# Side-chain edits at the interface of a minibinder and a Pseudonocardia cupin

The target is a cupin from Pseudonocardia, or possibly one domain of it: MSFVKYTAEDASWMRFADRRIFLGDVVDASNSTSMGVGLAHFGAGESMPWTPSYDEAVVVLDGEFTVERGAERVTAGPGEIIWLRPGPEVVYRAGPEPVTLAFATHPVWTSTDETAAAASVLQPVALAEVEGANR

The starting design is a 76-residue minibinder: GKKKKKKKEKEKRNMEKFEEFASVLKIHFEKSMNLELAKFNIQKFTHKNPEVAAMPEFAAFLPKFYPEAKEALAAQ

Predicted complex (target, then binder):
Amino acid sequence: MSFVKYTAEDASWMRFADRRIFLGDVVDASNSTSMGVGLAHFGAGESMPWTPSYDEAVVVLDGEFTVERGAERVTAGPGEIIWLRPGPEVVYRAGPEPVTLAFATHPVWTSTDETAAAASVLQPVALAEVEGANR
Amino acid sequence: GKKKKKKKEKEKRNMEKFEEFASVLKIHFEKSMNLELAKFNIQKFTHKNPEVAAMPEFAAFLPKFYPEAKEALAAQ
């Protein structure tokens, strides 16, 4: 097939630690040797420290999403895009309402050392758990 | 019959998914030589694709990378 549609049901969902943060890949290290593509859900007020060693585009679908590094921060709402270049640790943060977003990375984020370091706190979950945590 | 054709179509789809996964994972593993990444991506795939993970081809595939990863890491 030259092109494919994906939905949240197709995604391979992972929960970050014990937080209401869920990453759902549709294009990852199982089907791509270059870019990654996924969906994410952050519960209201949740935050995730992460060191992106890859380029990332984030498209906010619902809620407000902030990327922070020290005093530097960018906040995006629905329909807005954040581009992150590879760099030192950032904090991804949801505002006072839950966030839904899409993201793309290059290379696939699940092929990076940061993923290896976080593997013990990234646990597979069913979509029903993601939907049940939408708050 | 109809059941036999659906079973054959399902087996074909599962084989295609396995072959893609095996090919792509091999490329990633050859670049990283990181066993924890390989384990993570295998676990992620098996959770999402339990019918593929149950295939004999899947069980035969895993040892091909595990010994090579250990050997390559030890050679550093």
């Amino acid at each position: 097939m030259s092109f494919v549609k994906y939905t949240a049901e197709d995604a391979s969902w992972m929960r970050f630690a014990d937080r209401r943060i869920f990453l759902g890949d549709v294009v990852d290290a199982s089907n791509s040797t270059s870019m990654g593509v996924g969906l994410a859900h952050f519960g209201a007020g949740e935050s995730m420290p992460w060191t992106p060693s890859y380029d990332e585009a984030v498209v906010v679908l619902d809620g407000e999403f902030t990327v922070e590094r020290g005093a530097e921060r960018v906040t995006a709402g629905p329909g807005e895009i954040i581009w992150l270049r590879p760099g030192p640790e950032v904090v991804y943060r949801a505002g006072p309402e839950p966030v839904t977003l899409a993201f793309a990375t290059h290379p696939v984020w699940t092929s990076t050392d940061e993923t290896a370091a976080a593997a013990s706190v990234l646990q597979p979950v069913a979509l029903a758990e993601v939907e049940g945590a939408n708050r | 019959g109809k059941k036999k054709k659906k079973k054959k179509e399902k087996e074909k789809r599962n084989m295609e998914k396995f072959e893609e996964f095996a090919s792509v994972l091999k490329i990633h593993f050859e670049k990283s030589m990181n066993l924890e990444l390989a384990k993570f991506n295998i676990q992620k795939f098996t959770h999402k694709n339990p019918e593929v993970a149950a295939m004999p081809e899947f069980a035969a595939f895993l040892p091909k990378f595990y010994p090579e990863a250990k050997e390559a890491l030890a050679a550093q």

The binder meets the site with two helices. Helix 1 lies along the target's loop from Ala29 to Thr33. Helix 2 crosses the target's Thr110 to Ala119 segment and the strand residues Ser12, Met14, Asp25, Leu122 and Pro124. All structures and binding outcomes here are computed from models, and none is measured. Each round edits the running best, which at first is the starting design.

## Helix 2 and the target's Ser30 loop

Round 1 makes the edit Phe40→Gln in helix 2, where the ring rests against the target's Met14, Thr110, Thr115, Ala119 and Leu122. Carrying it, the binder is predicted to bind far worse than the running best. The model finds no reliable placement for the variant, probably because a polar amide cannot replace a broad ring on this largely nonpolar patch.

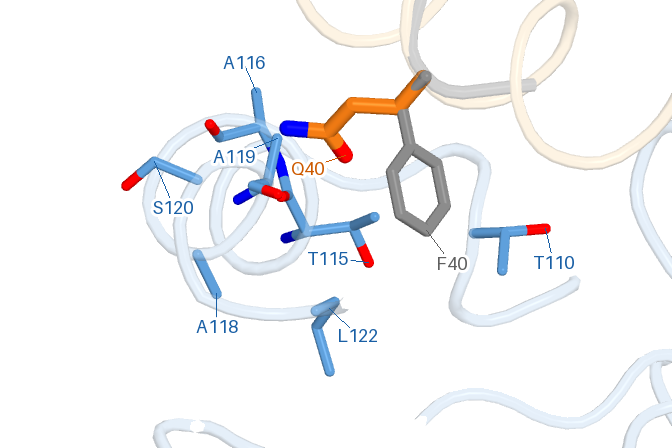
Phe40→Gln, laid onto the earlier pose near target Thr110, Thr115, Ala119 and Leu122, with the old side chain gray, the new one orange and target residues blue. Each close-up shows one of several predicted models, with close polar atoms joined by dashes; the text follows the consensus of the predictions, so the two can differ.

Round 2 tries Val24→Asn in helix 1, where valine touches the target's Ser30, Asn31 and Ser32. The edit seems to help predicted binding and is carried forward. Asparagine hydrogen-bonds to the backbone of target Ser30 and lies against Ser30 and Thr33. Further hydrogen bonds appear from binder His28 to the target's Ala29 backbone and from binder Lys44 to target Ser12. An amide plausibly suits this polar loop because it can pair with exposed backbone, which valine's side chain cannot.

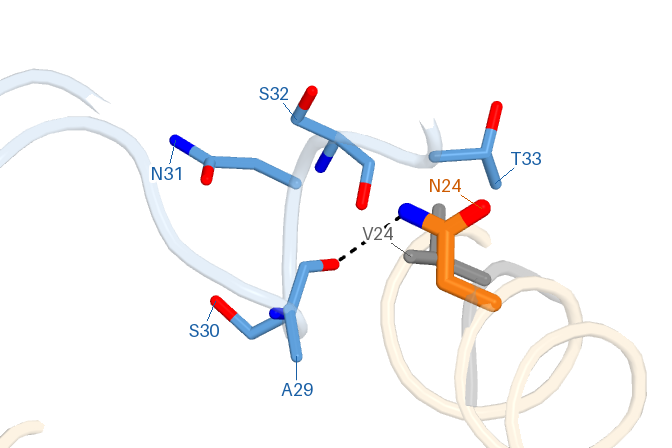
Val24→Asn beside the target's Ala29 to Thr33 loop.

Round 3 introduces His47→Gln, replacing a ring that lies on the target's Pro124 and Val125. By prediction it probably makes no difference to binding, and it is not kept. Glutamine retains only Pro124, while binder Lys48 gains a hydrogen bond to the target's Asp10 backbone, which may offset the loss.

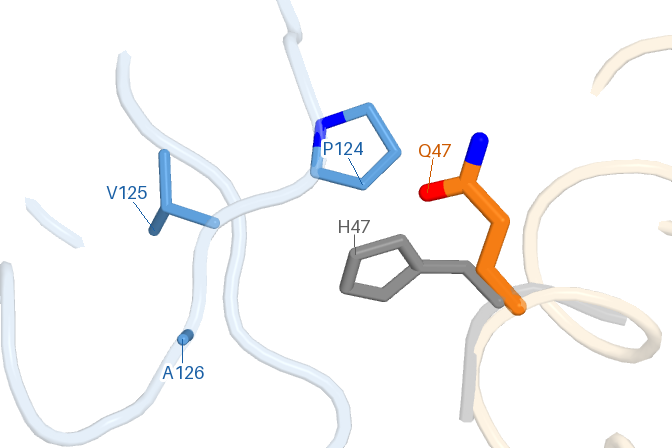
His47→Gln near target Pro124, Val125 and Ala126.

Round 4 applies Phe45→Ser, where the ring contacts only the target's Ser30. Predicted binding is greatly weakened relative to the running best. Serine scarcely reaches Ser30, and binder Leu37 and Phe40 both lose target Thr115. The cost seems large for so small a contact, so the ring may also brace the binder's helices.

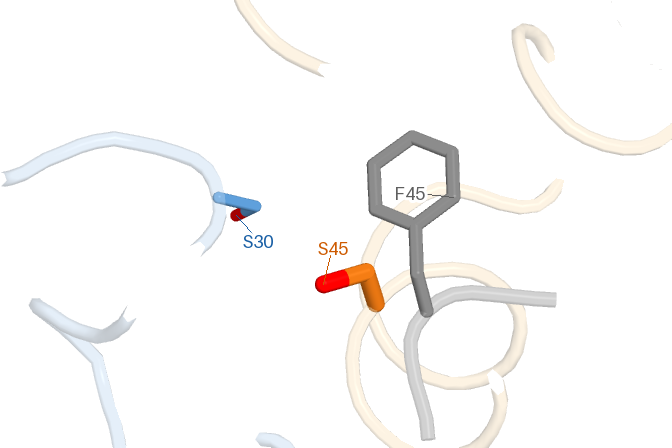
Phe45→Ser opposite target Ser30.

Round 5 makes the edit Phe40→Ile on the patch around the target's Met14 and Leu122. With it, the binder is expected to bind far worse. Isoleucine touches target Thr115 and Ala119 but loses Met14, Thr110 and Leu122. Nonpolar character alone appears insufficient, and the position probably needs the reach of the ring.

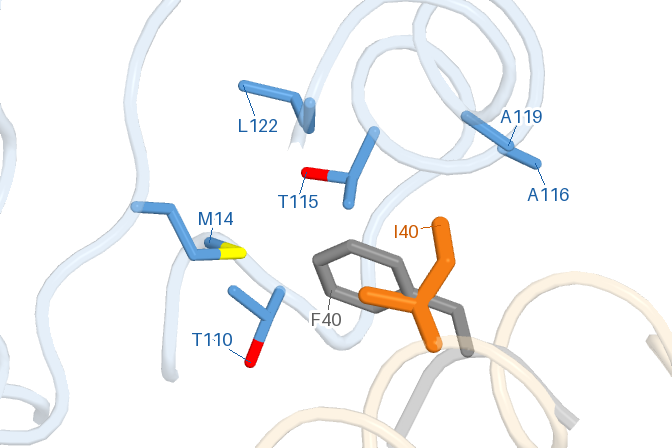
Phe40→Ile among target Met14, Thr110, Thr115, Ala119 and Leu122.

## The target's Thr115 helix and Pro124 edge

Round 6 combines Glu20→Asp + Leu37→Met. The glutamate touches the target's Asn31, and the leucine sits against its Ser111, Thr112, Thr115 and Ala116. The pair seems to hurt binding in the model. The shorter aspartate leaves Asn31 and only grazes target Ser30, while methionine exchanges Ala116 for target Thr110. Either loss could be responsible.

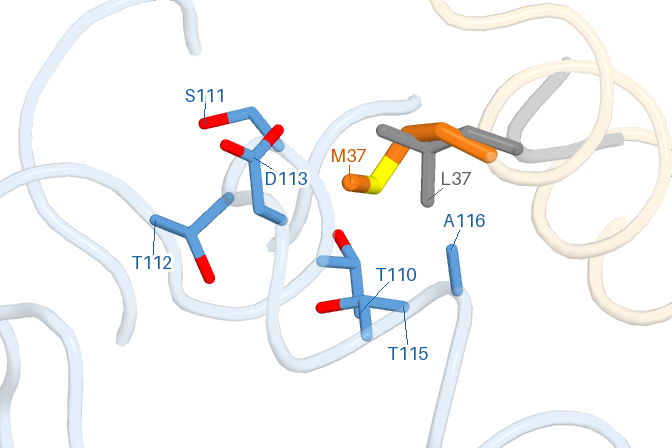
Leu37→Met near target Thr110, Ser111, Thr112, Thr115 and Ala116.

Round 7 pairs Gln43→His + His47→Phe. Gln43 only brushes the target's Pro124, and His47 covers Pro124 and Val125. Together the edits probably improve binding, as computed, and both join Asn24 in the running best. His43 now rests on Pro124, and Phe47 keeps both contacts of the old ring. Flat rings pack well against proline and valine, which may explain the gain, although neither edit can be credited alone.

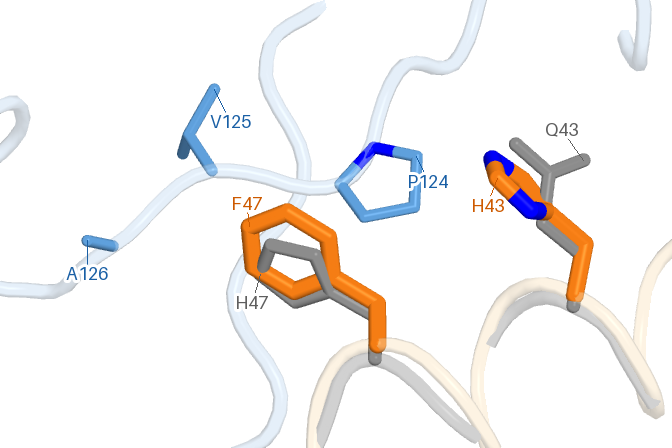
Gln43→His and His47→Phe beside target Pro124, Val125 and Ala126.

Round 8 tests Leu37→Gln, removing the leucine from the target's Ser111, Thr112, Thr115 and Ala116. Computed binding is weakened relative to the running best. Glutamine hydrogen-bonds to the Thr112 backbone and keeps Thr115, but loses Ser111 and Ala116. The new bond apparently does not repay the lost nonpolar packing.

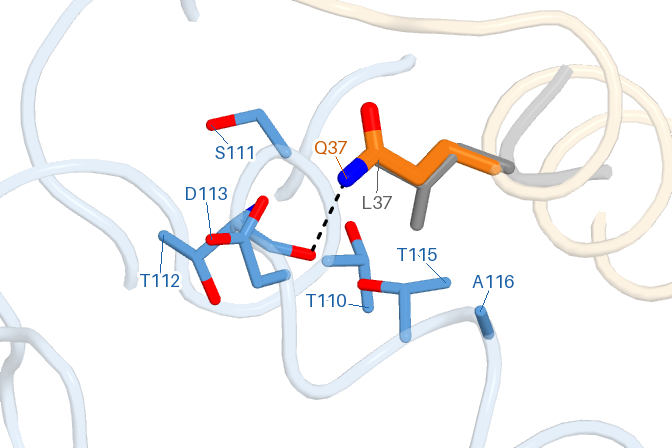
Leu37→Gln near target Ser111, Thr112, Thr115 and Ala116.

## The binder's outer surface and its contacts with the target's loops

Round 9 brings Lys10→Arg + Glu19→Leu, at helix 1 positions with no persistent target contact. Carrying both, the binder is predicted to bind worse. Neither new residue settles against the target, and the only change is that binder Asn24 picks up target Asn31. The contacts do not explain the decline.

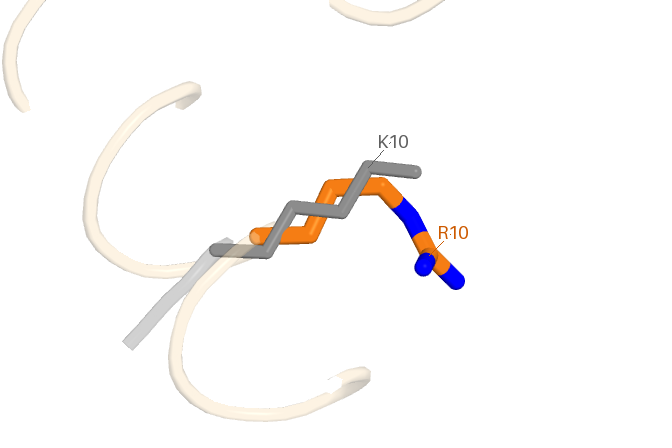
Lys10→Arg, with no target residue close enough to draw.

Round 10 makes the edits Asn24→Val + Phe47→His. The asparagine bonds to the target's Ser30 backbone, and the phenylalanine covers its Pro124 and Val125. The combination seems to hurt predicted binding. Histidine keeps the same partners, and valine touches target Ala29, Ser30, Asn31 and Thr33, but the hydrogen bonds gained in round 2 all disappear. This is consistent with the benefit of Asn24, though the loss of Phe47 may contribute.

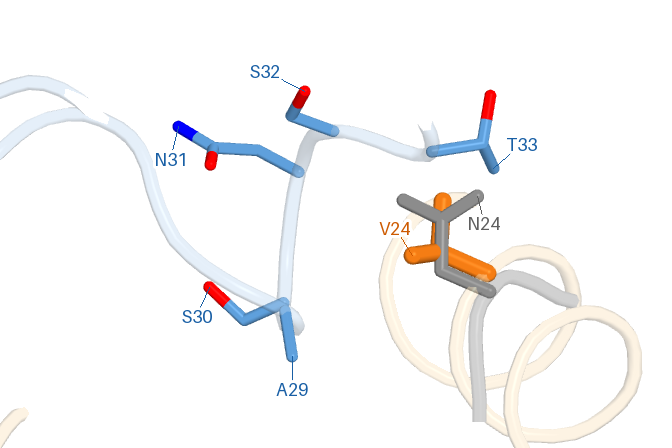
Asn24→Val beside the target's Ala29 to Thr33 loop.

Round 11 tries Lys39→Met + Phe65→His, in helices 2 and 4, where neither residue holds a target contact. According to the model, the pair probably impairs binding. The new residues also stay clear of the target, yet binder His28 and Lys44 lose their hydrogen bonds to target Ala29 and Ser12, respectively. An indirect effect on the binder's fold is possible, but the contacts identify no cause.

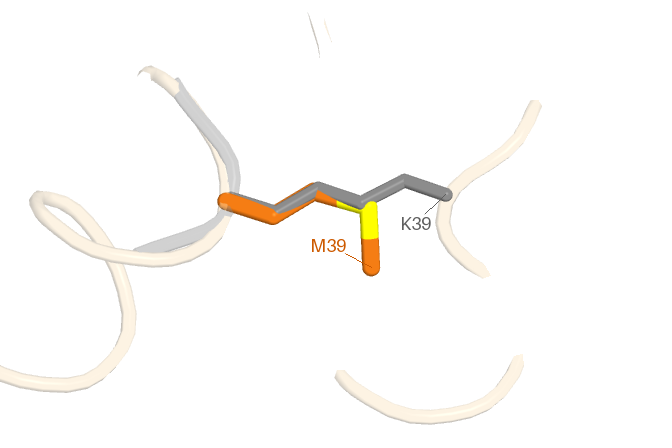
Lys39→Met, with no target residue within drawing range.

Round 12 combines Phe21→Asp + Leu37→Ile. Phe21 touches the target's Ser30, and Leu37 spans its Ser111, Thr112, Thr115 and Ala116. Predicted binding falls far below that of the running best. Aspartate still touches Ser30, isoleucine loses Thr115, and binder Glu20 leaves target Asn31. A charge in place of a ring may disturb helix 1, and isoleucine's branching may fit poorly, but the two effects cannot be separated.

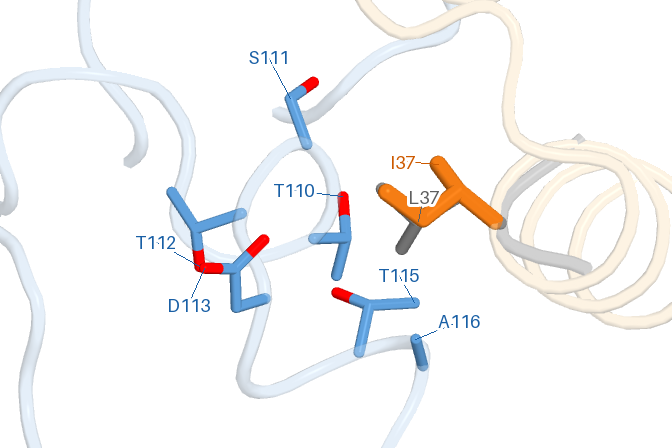
Leu37→Ile near target Ser111, Thr112, Thr115 and Ala116.

Round 13 introduces His28→Tyr. The histidine bonds to the backbone of the target's Ala29 and Ser32 and also touches Thr33 and Ser111. With tyrosine, the binder is expected to bind worse. The larger ring reaches target Val108 and keeps the Ser32 bond but loses the one to Ala29, while binder Asn24 shifts its bond from target Ser30 to Ala29. The added bulk seems to upset the pairing with this loop.

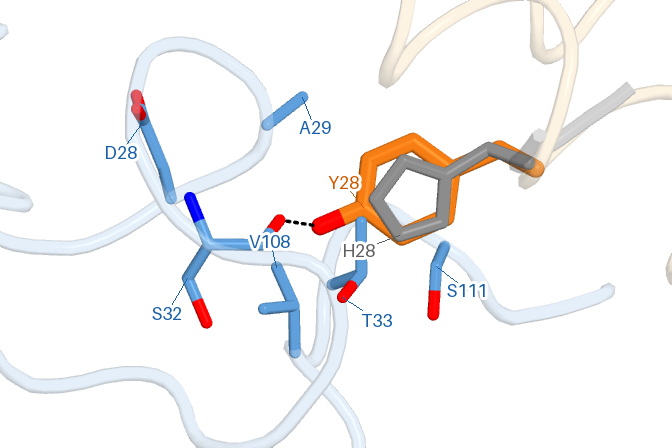
His28→Tyr among target Ala29, Ser32, Thr33, Val108 and Ser111.

## The face of helix 2 and the binder's periphery

Round 14 pairs Glu20→Asp + Leu37→Tyr, replacing the residues that touch the target's Asn31 and its Ser111 to Ala116 stretch, respectively. The pair seems to hurt modelled binding severely. Aspartate again only skims target Ser30. Tyrosine lies on target Ala29, Thr110 and Thr115, abandoning Ser111, Thr112 and Ala116, and binder Phe40 loses target Ala119. Since round 6 shares Asp20 and declines less, tyrosine appears less well tolerated than methionine.

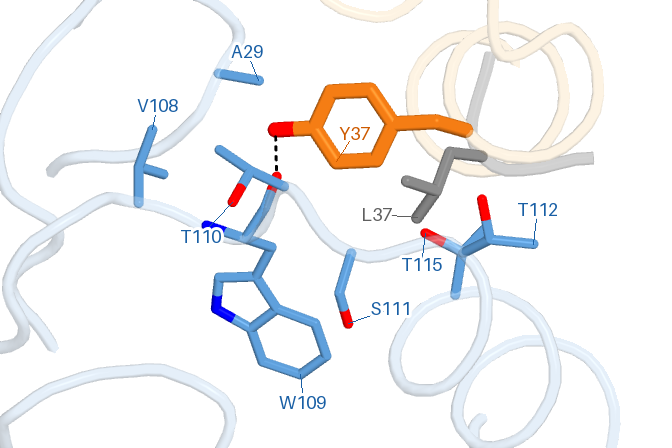
Leu37→Tyr near target Ala29, Thr110, Ser111, Thr112 and Thr115.

Round 15 applies Met55→Leu + Ala59→Ser, in a binder loop and helix 4, both without lasting target contact. These edits probably leave predicted binding as it is, and they are not kept. The interface contacts are unchanged, as is reasonable for conservative replacements away from the site.

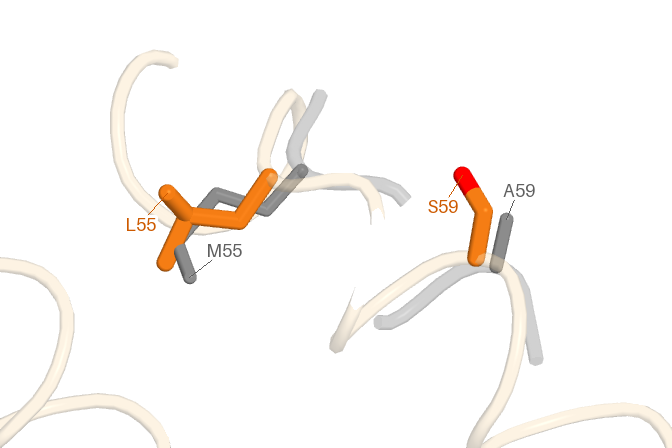
Met55→Leu and Ala59→Ser, with no target residue near enough to show.

Round 16 tests Phe45→Asp, at the ring that touches the target's Ser30. Computed binding is greatly weakened, and the model yields no dependable pose. Together with the serine variant, this suggests that a small polar residue, charged or neutral, cannot supply the nonpolar bulk needed here.

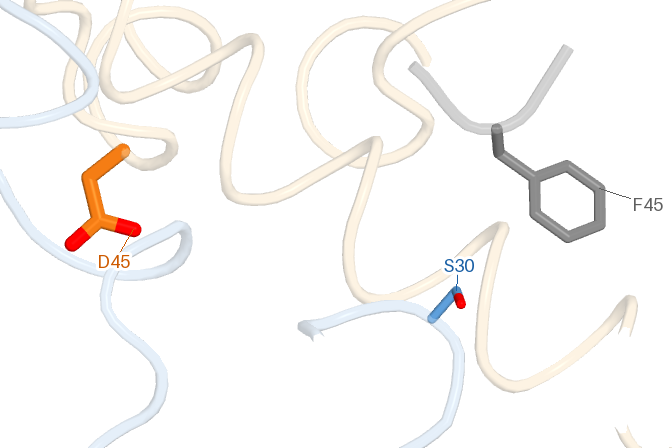
Phe45→Asp, laid onto the earlier pose near target Ser30.

Round 17 makes the edit Leu37→Asn, against the target's Ser111, Thr112, Thr115 and Ala116. Carrying it, the binder is predicted to bind worse than the running best. Asparagine touches Ser111 and Thr115 and bonds to the Thr112 backbone, but misses Ala116. As with glutamine, a hydrogen bond seems a poor trade for leucine's fit.

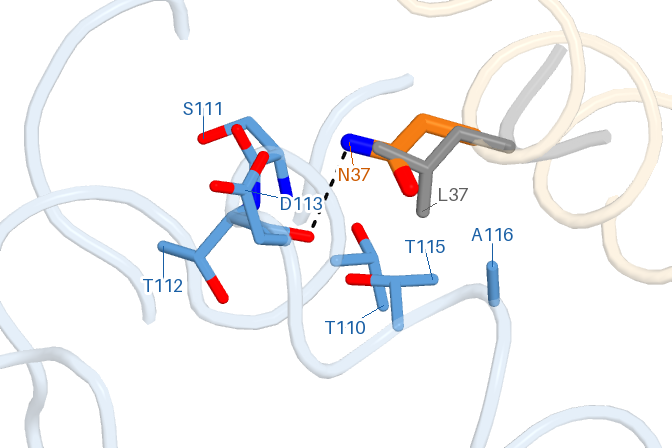
Leu37→Asn near target Ser111, Thr112, Thr115 and Ala116.

Round 18 tries Leu37→Phe, replacing the same leucine on the target's Ser111 to Ala116 stretch. The edit seems to hurt predicted binding. The ring lies on target Ala29, Trp109, Thr110 and Thr115, away from Ser111, Thr112 and Ala116, and binder Phe40 loses Thr110. Shape probably matters as much as polarity, since of the residues tried only leucine touches both Thr115 and Ala116.

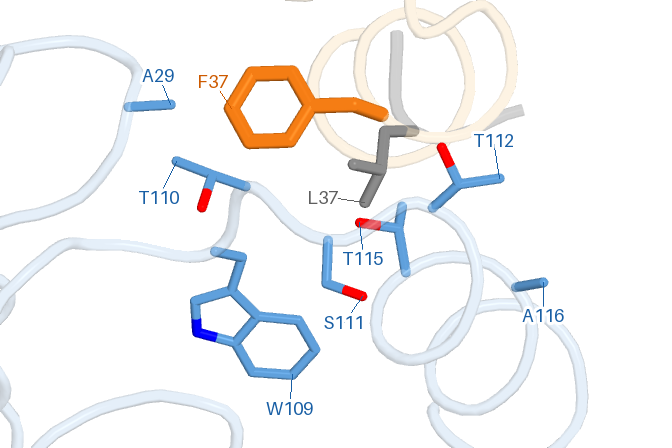
Leu37→Phe near target Ala29, Trp109, Thr110, Thr115 and Ala116.

Round 19 combines Glu19→Leu + Ala59→Ser, neither position being in steady contact with the target. In the model they probably make no difference to binding, and the running best stands. The contacts remain the same. Leu19 thus looks tolerated, which hints that the decline in round 9 involves Arg10, although that edit is never tested alone.

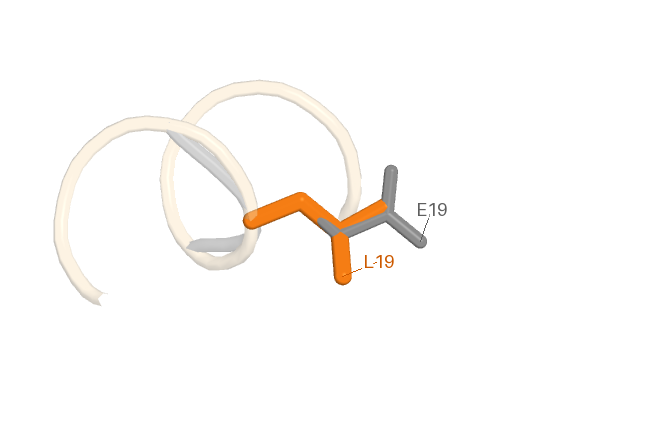
Glu19→Leu, with no target residue close enough to appear.

## The interface as a whole

The overall best is the design from round 7, carrying Val24→Asn + Gln43→His + His47→Phe. It has a confidently modelled interface and is predicted to bind far better than the starting design.

Its sequence is: GKKKKKKKEKEKRNMEKFEEFASNLKIHFEKSMNLELAKFNIHKFTFKNPEVAAMPEFAAFLPKFYPEAKEALAAQ

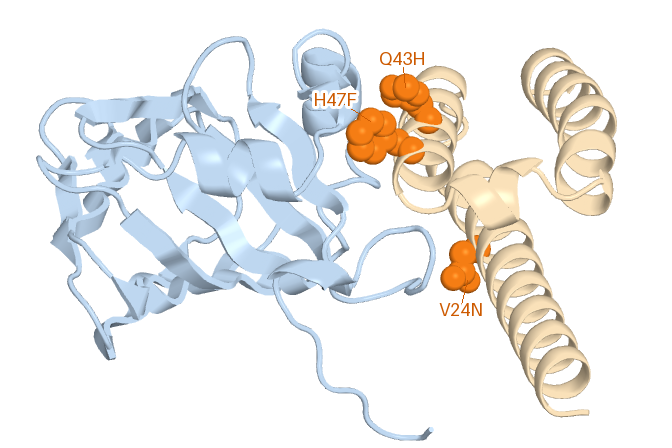
The final complex, with the target pale blue, the binder pale orange and the side chains that differ from the start as orange spheres.

The predictions favor a nonpolar center on binder helix 2: phenylalanine at 40 to span the target's Met14 to Leu122 patch, leucine at 37 against its Thr115 and Ala116, and phenylalanine at 45 beside its Ser30. Along the target's Ala29 to Thr33 loop, they favor compact side chains that hydrogen-bond to backbone, namely the binder's Asn24 and His28. At the target's Pro124 and Val125, they favor binder His43 and Phe47 as a pair.

The best model also retains binder Lys44, in salt bridges with target Asp25 and Asp28, and binder Asn41 and Lys48, bonded to target backbone, though no round tests these positions. Binder Glu20 and Phe21 are changed only in pairs that lower predicted binding, so keeping them is the cautious choice.

The predictions disfavor smaller or polar residues at binder positions 40 and 45, amides or rings at 37, and tyrosine at 28. Edits away from the interface bring no predicted gain and sometimes a loss.